# Mutating a nanobody against a Pseudomonas DUF1652 protein

The target is a DUF1652 domain-containing protein from Pseudomonas.

Target sequence: MFLSALELRNIVESSFLPKRCQCTLSPDLSMTVKVYSDNETDHLDLCVTGIDAHRLNGCREINHLIAELRTDLEHKTHSQLLSPKSKAH

Starting nanobody, numbered sequentially along the chain: EVQLVESGGGLVQAGGSLRLSCAASGRTSNILIVGWFRQAPGKERTFVARILLLLDDTYYADSVKGRFTISRDNAKNTVYLQMNSLKPEDTAIYYCAAIGLDSPTLEYQYWGQGTQVTVSS

Modelled complex:
């Protein structure tokens, strides 16, 4: 099954709903995924660049990517709860 | 083009259960997300639950979490909403809706006609 850039973007972005996610794909198939905080500002909870999208053409490969991104998001969120942000309050 | 038809609504006493079905036809291989929404008389339509078909990933509104379960049967192109521990405030017309894989935005673009659920006290 071949996925268009639009279809791949929709799969990745929808995987983080209700969080806002921006997935961009360059012509050389280098992908960037940004996941924003739930607040009204443009604070990022996650930003991963340089993802090689050449092999993201099947359910298995995409599921692996999403799982890795969700794990990274969880670690970032956990670290932020233990970080200076918590001390400032 | 995707067509959605809800069924399974009816009258039930508080504490009871119902299972709603959303049958999809047409270009069903193009469906990315199926969601359930509801509209009580005189109120705006609100989100209930959704499922990402590729990942089997689910998400629920707080008001139904723990009582409702969204699931699917891929062989029948059907998504279900199992509603348990029903309350009078769950009374509404329930709609299923879908987002297409190739949609230009992540907005629900296909809608069923709705099925009435009435929960009596």
């Amino acid at each position: 099954m071949f996925l268009s850039a639009l279809e791949l973007r929709n799969i990745v972005e929808s995987s983080f709903l209700p969080k806002r996610c921006q997935c961009t794909l360059s012509p050389d198939l280098s992908m960037t995924v940004k996941v924003y905080s739930d607040n009204e500002t443009d604070h990022l909870d996650l930003c991963v660049t340089g993802i090689d999208a050449h092999r993201l053409n099947g359910c298995r490969e995409i599921n692996h990517l999403i799982a890795e991104l969700r794990t990274d998001l969880e670690h970032k969120t956990h670290s932020q709860l233990l970080s200076p942000k918590s001390k400032a309050h | 083009e995707v067509q959605l038809v809800e069924s399974g609504g009816g009258l039930v006493q508080a504490g009871g259960s119902l299972r709603l079905s959303c049958a999809a036809s047409g270009r069903t291989s193009n469906i990315l997300i199926v969601g359930w929404f509801r509209q009580a008389p005189g109120k705006e339509r609100t989100f209930v639950a959704r499922i990402l078909l590729l990942l089997d990933d689910t998400y629920y509104a707080d008001s139904v979490k723990g009582r409702f379960t969204i699931s699917r049967d891929n062989a029948k192109n059907t998504v279900y909403l199992q509603m348990n521990s029903l309350k009078p405030e769950d009374t509404a017309i329930y709609y299923c809706a879908a987002i297409g894989l190739d949609s230009p935005t992540l907005e629900y673009q296909y809608w069923g006609q709705g099925t009435q659920v009435t929960v009596s006290s």

All structures and binding changes here are computational predictions, not measurements.

## Round 1: G100L and S103G

Should G100L and S103G be made, recognition of the target is predicted to continue essentially unaltered. In the binder's CDR3, position 100 still only grazes target N10, and position 103 keeps its backbone hydrogen bond to N10, which needs no side chain. Binder R50 loses a hydrogen bond to target L17 and approaches the like-charged target R70. The starting design remains the incumbent.

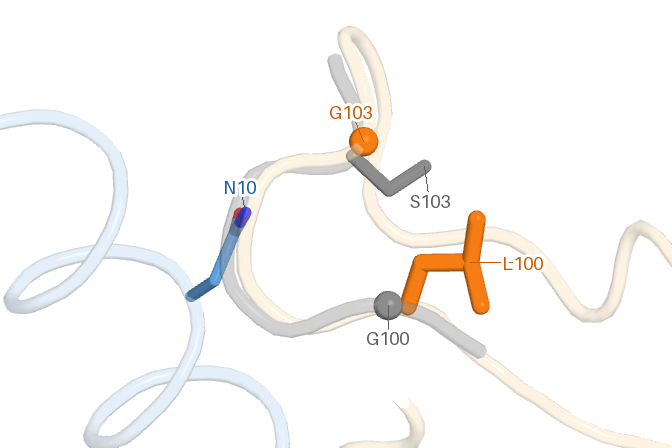
S103G and G100L beside target N10, with old side chains gray, new ones orange and target residues blue. In every panel, a dashed line is a polar contact in that particular model; a bond that most other predictions lack is treated as absent in the text.

## Round 2: I33V and L52Q

With I33V and L52Q in place, binding is expected to increase relative to the incumbent. The smaller valine in CDR1 rests against target L17 instead of S14. Glutamine in CDR2 stays against target S14 and hydrogen-bonds to S15, plausibly suiting these serines better than leucine does. Binder framework residue F47 also meets target P18. Both mutations carry forward, sharing the credit.

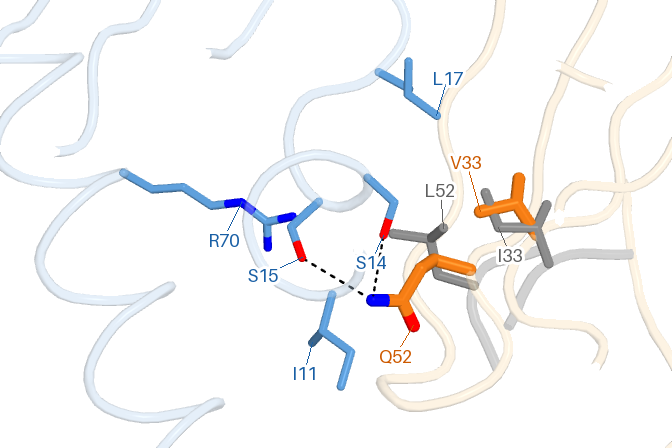
L52Q and I33V with target I11, S14, S15, L17 and R70.

## Round 3: S103K and Y108I

Given S103K and Y108I, the variant is expected to fall short of the incumbent in binding. Lysine preserves the backbone bond to target N10, while isoleucine gives up tyrosine's faint contact with target L17. Either the long, charged side chain or the missing ring could be responsible, and neither mutation is kept.

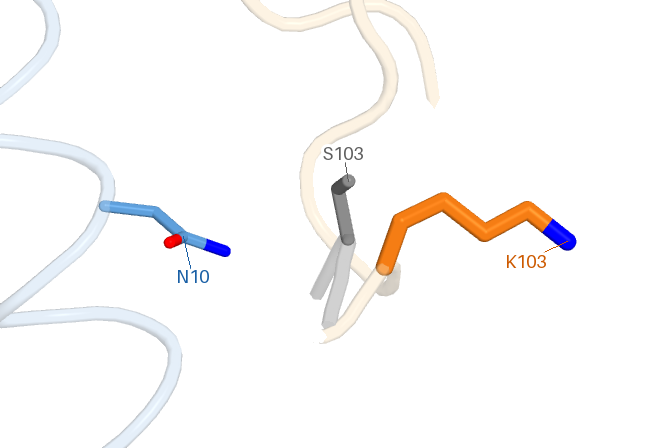
S103K beside target N10.

## Round 4: L54F and D57N

Should L54F and D57N be made, predicted recognition deteriorates sharply. In the incumbent's CDR2, L54 lies against target I11 and C59, and D57 forms a salt bridge with target R70. The variant docks differently: F54 meets target R55, L56, E61, L65 and E68, while N57 brushes target V48. Added bulk, lost charge or both may disfavor the original site.

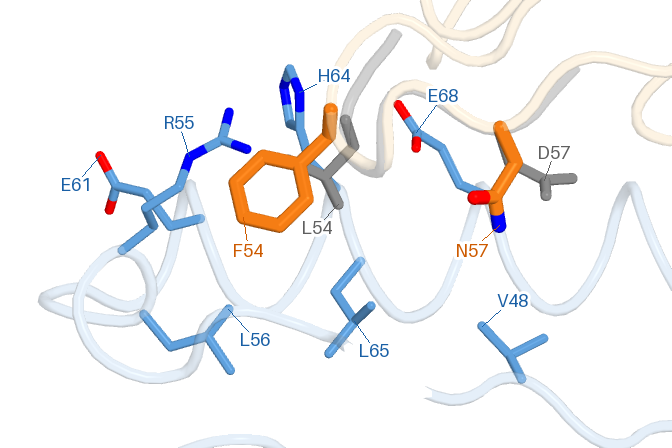
L54F and D57N, with the old binder laid onto the new pose, near target V48, R55, L56, E61, L65 and E68.

## Round 5: L54P and D102E

Once L54P and D102E are introduced, binding is expected to drop far below the incumbent's. The variant cannot be placed reliably, so its contacts are unknown. Proline may distort CDR2 where leucine met target I11 and C59, although the change to D102, previously skimming target L6 and N10, could also contribute.

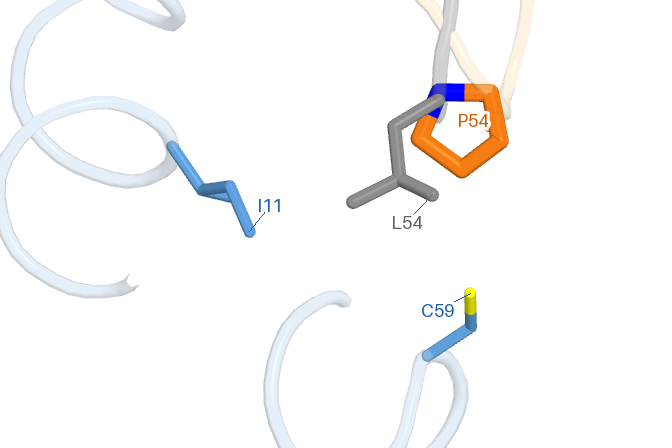
L54P, laid onto the earlier design's pose, near target I11 and C59.

## Round 6: S103A

Given S103A, the variant is expected to surpass the incumbent in binding. The backbone hydrogen bond to target N10 persists, so the contacts do not explain the gain. Perhaps a small methyl group favors the bound loop shape. Alanine carries forward.

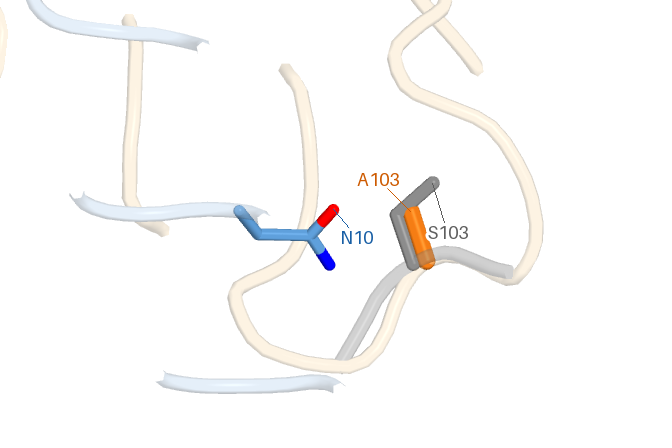
S103A beside target N10.

## Round 7: Q52P and Y108K

Should Q52P and Y108K be made, recognition is predicted to deteriorate severely. No dependable docking emerges. Proline cannot reproduce glutamine's hydrogen bond to the backbone of target I11, and lysine puts a charge where tyrosine grazed the nonpolar target L17. Either could matter.

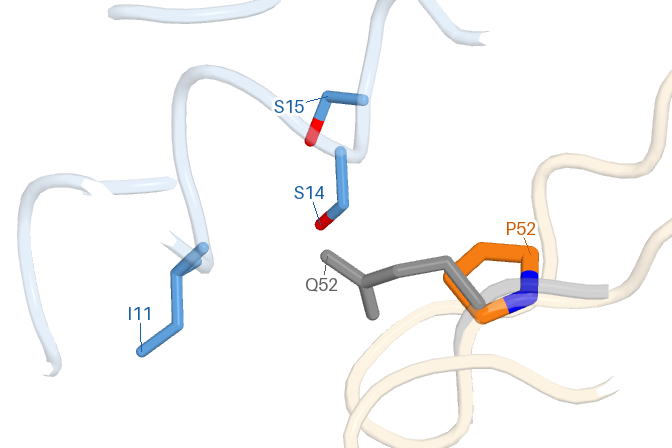
Q52P, laid onto the earlier design's pose, near target I11, S14 and S15.

## Round 8: L53G and T105S

With L53G and T105S in place, binding is expected to decrease greatly. Neither original residue contacts the target consistently, yet the variant's placement becomes uncertain. The cause may be indirect, such as glycine loosening CDR2.

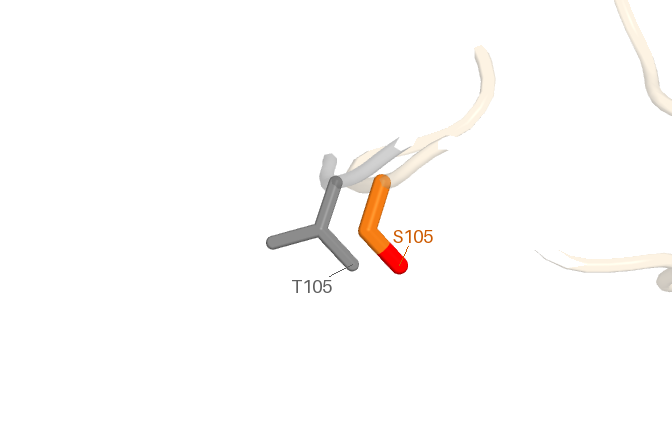
T105S, with no target residue close enough to draw.

## Round 9: D102F and L106I

Given D102F and L106I, the variant is expected to roughly equal the incumbent in binding. Phenylalanine turns a marginal contact into packing against target L6 and E7, while isoleucine retains leucine's partners, target N10, E13, S14 and L17. Binder L55 and A103 gain contacts, but binder L54 leaves target C59. Extra contacts need not bring a net gain, and the incumbent stays.

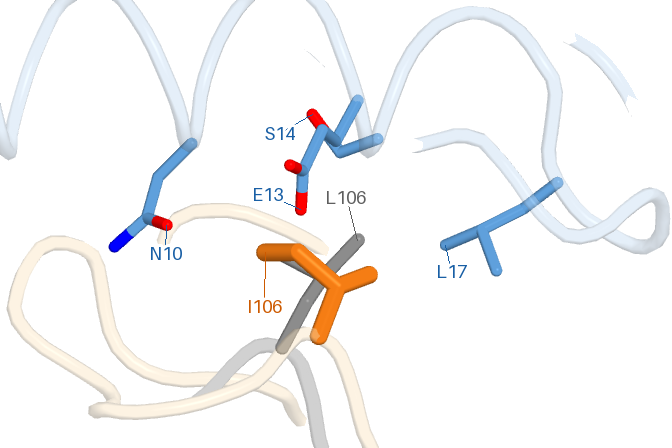
L106I among target N10, E13, S14 and L17.

## Round 10: L32F and L106I

Should L32F and L106I be made, modelled recognition deteriorates steeply. Position 106 keeps its partners, and F32 reaches target S14 as well as N10 and I11. Binder L55 gains target I11, but binder V33 and L54 lose target L17 and C59, respectively. Since L106I is tolerated in round 9, crowding by the ring in CDR1 is the likelier cause.

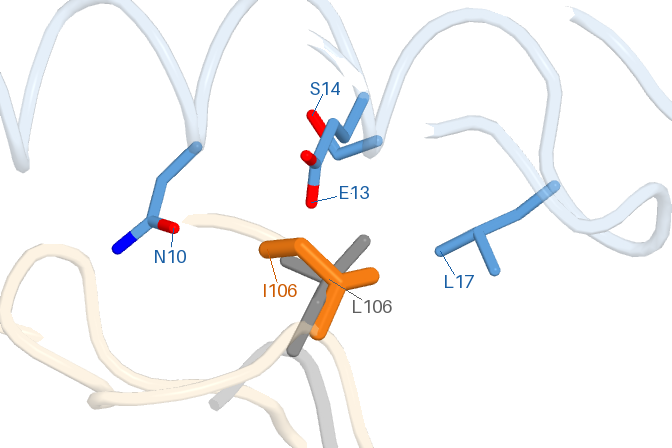
L106I with target N10, E13, S14 and L17.

## Round 11: V33H

Once V33H is introduced, binding is expected to fall far below the incumbent's. Histidine keeps valine's contact with target L17 and adds S14, but binder F47 parts from target P18. A larger, polar ring seems to fit this spot poorly.

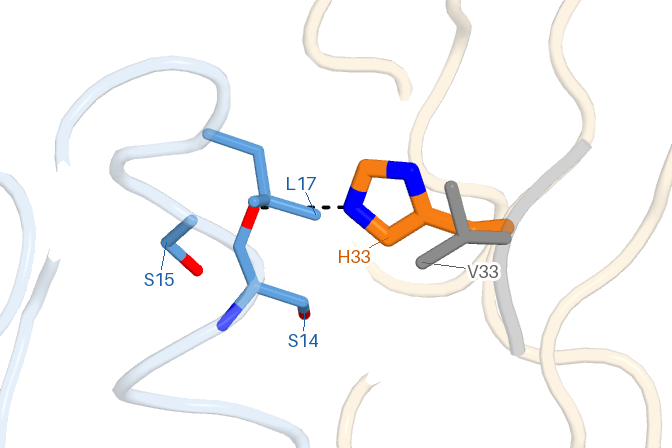
V33H near target S14, S15 and L17.

## Round 12: Q52L and A103S

Given Q52L and A103S, the variant is expected to fall far short of the incumbent in binding. Both restore starting residues. Serine keeps the backbone bond to target N10, while leucine rests on target S15 without glutamine's bond to I11. Binder V33 and F47 lose target L17 and P18, suggesting that Q52 helps seat neighboring contacts.

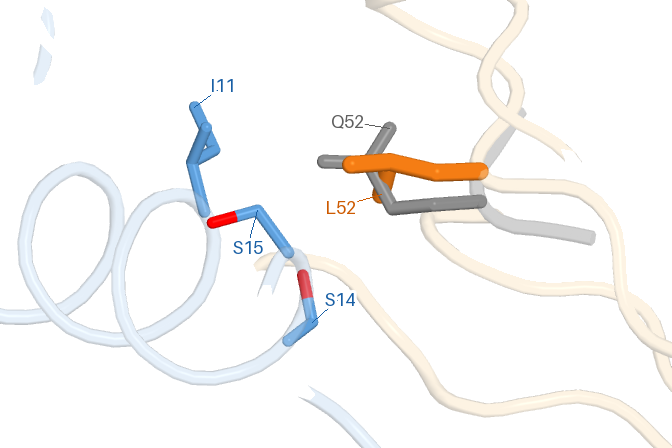
Q52L near target I11, S14 and S15.

## Round 13: Y59N and G100P

Should Y59N and G100P be made, predicted recognition stays much the same. Asparagine lies against target P18 as tyrosine does, and proline, like glycine, only skims target N10. Both positions appear tolerant, but neither mutation is adopted.

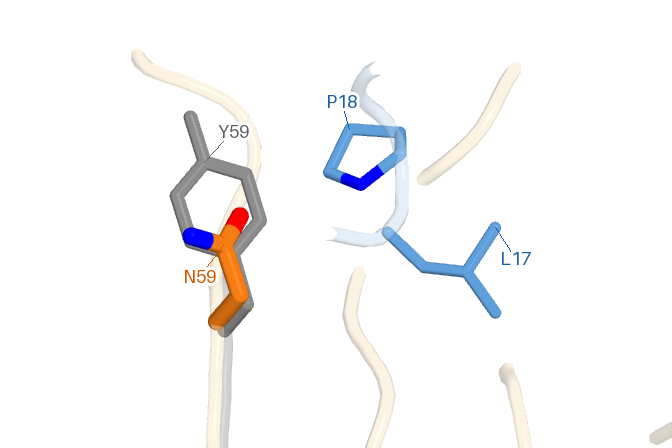
Y59N beside target L17 and P18.

## Round 14: L54I and G100L

With L54I and G100L in place, binding is expected to rise above the incumbent's. Position 54 keeps target I11 but releases C59, while position 100 still grazes target N10. Binder L55 gains target I11 and I62, and binder L32 gains target S14. Isoleucine, branching nearer the backbone, may settle CDR2 onto this hydrophobic patch, though its effect is not isolated. Both mutations carry forward.

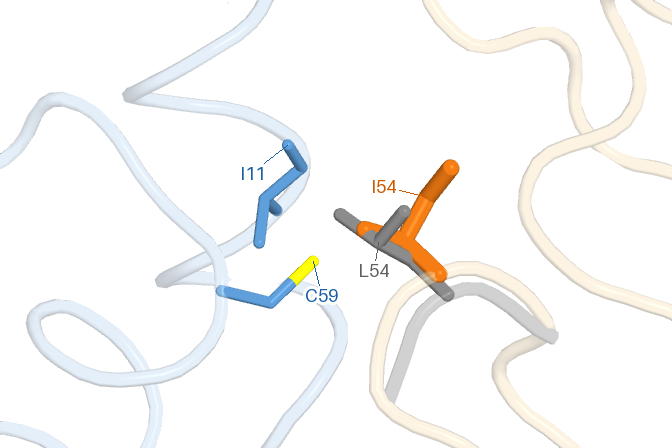
L54I beside target I11 and C59.

## Round 15: R50I

Given R50I, the variant is expected to bind less well than the incumbent. Arginine rests on target L17 and hydrogen-bonds to the backbone of S15 and L17, whereas isoleucine hardly reaches L17 and P18. Binder Y59 picks up a bond to target S15, but binder L55 loses target C59. Arginine's bonds apparently outweigh any repulsion from nearby target R70.

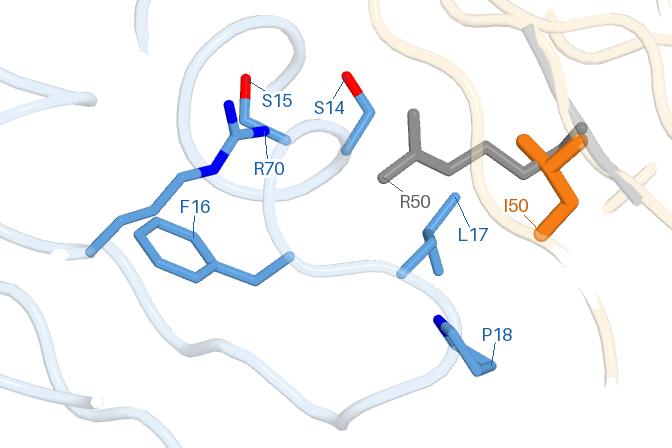
R50I with target S14, S15, F16, L17, P18 and R70.

## Round 16: V33I and Q52N

Should V33I and Q52N be made, recognition is predicted to deteriorate greatly. Position 33 shifts from target L17 back to S14. Asparagine, one methylene shorter than glutamine, bonds to target S14 instead of I11 and S15. Binder I54 and L55 lose target I11 and C59, respectively. Precise side-chain reach seems important at one or both positions.

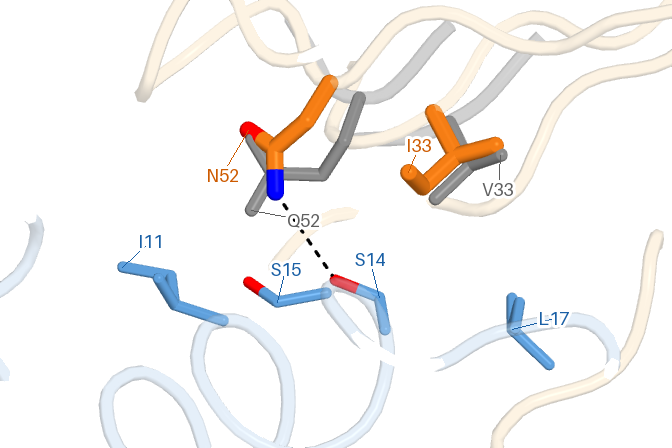
Q52N and V33I with target I11, S14, S15 and L17.

## Round 17: Y59W

Once Y59W is introduced, binding is expected to stay about level with the incumbent's. The larger ring covers target P18 as before and finds no new partner, so tyrosine stays.

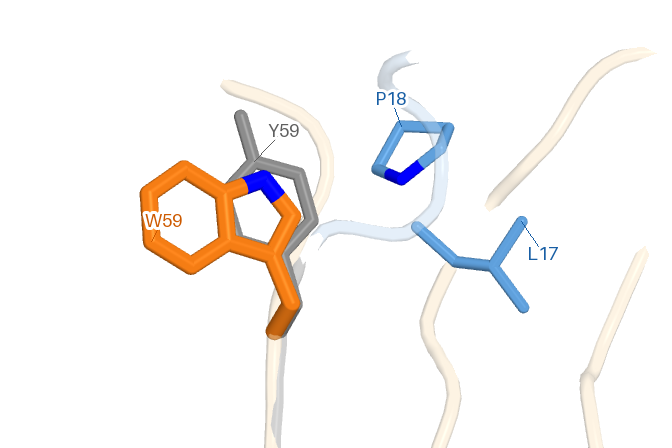
Y59W beside target L17 and P18.

## What this target wants from a binder

The best design carries I33V, L52Q, L54I, G100L and S103A. Its interface is confidently modelled, and it is predicted to bind far better than the start.

Final sequence: EVQLVESGGGLVQAGGSLRLSCAASGRTSNILVVGWFRQAPGKERTFVARIQLILDDTYYADSVKGRFTISRDNAKNTVYLQMNSLKPEDTAIYYCAAILLDAPTLEYQYWGQGTQVTVSS

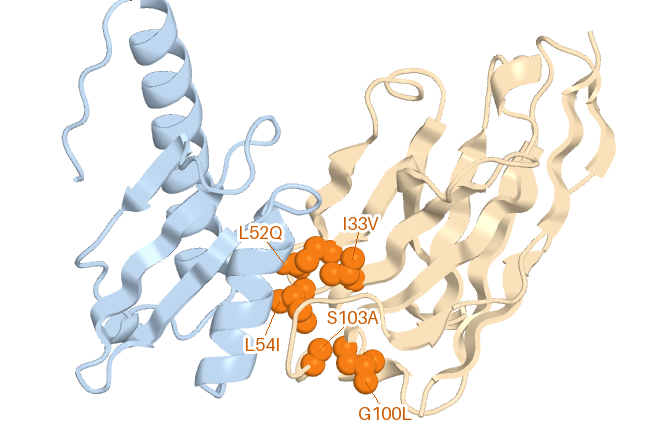
The final complex, with the target pale blue, the binder pale orange and side chains that differ from the start as orange spheres.

The predictions favor aliphatic packing around well-placed polar groups. Binder L32, I54, L55 and L101 gather around target I11, with L55 extending to target C59, I62 and N63. Binder V33 and L106 cover target L17, and binder F47 and Y59 meet target P18.

Among the binder's polar residues, the predictions favor glutamine at 52 to reach target I11 and S15, and arginine at 50 to bond to the backbone of target S15 and L17. Binder D57 pairs with target R70, though it is never tested alone. CDR3 makes backbone hydrogen bonds with target R9 and N10, and alanine is the best residue tried at 103. Binder positions 59 and 100 appear permissive.

The predictions argue against histidine at binder position 33 and isoleucine at 50. With less certainty, because the evidence comes from paired mutations, they also disfavor phenylalanine at 32 or 54, leucine or asparagine at 52, and proline or glycine in the stretch from 52 to 54.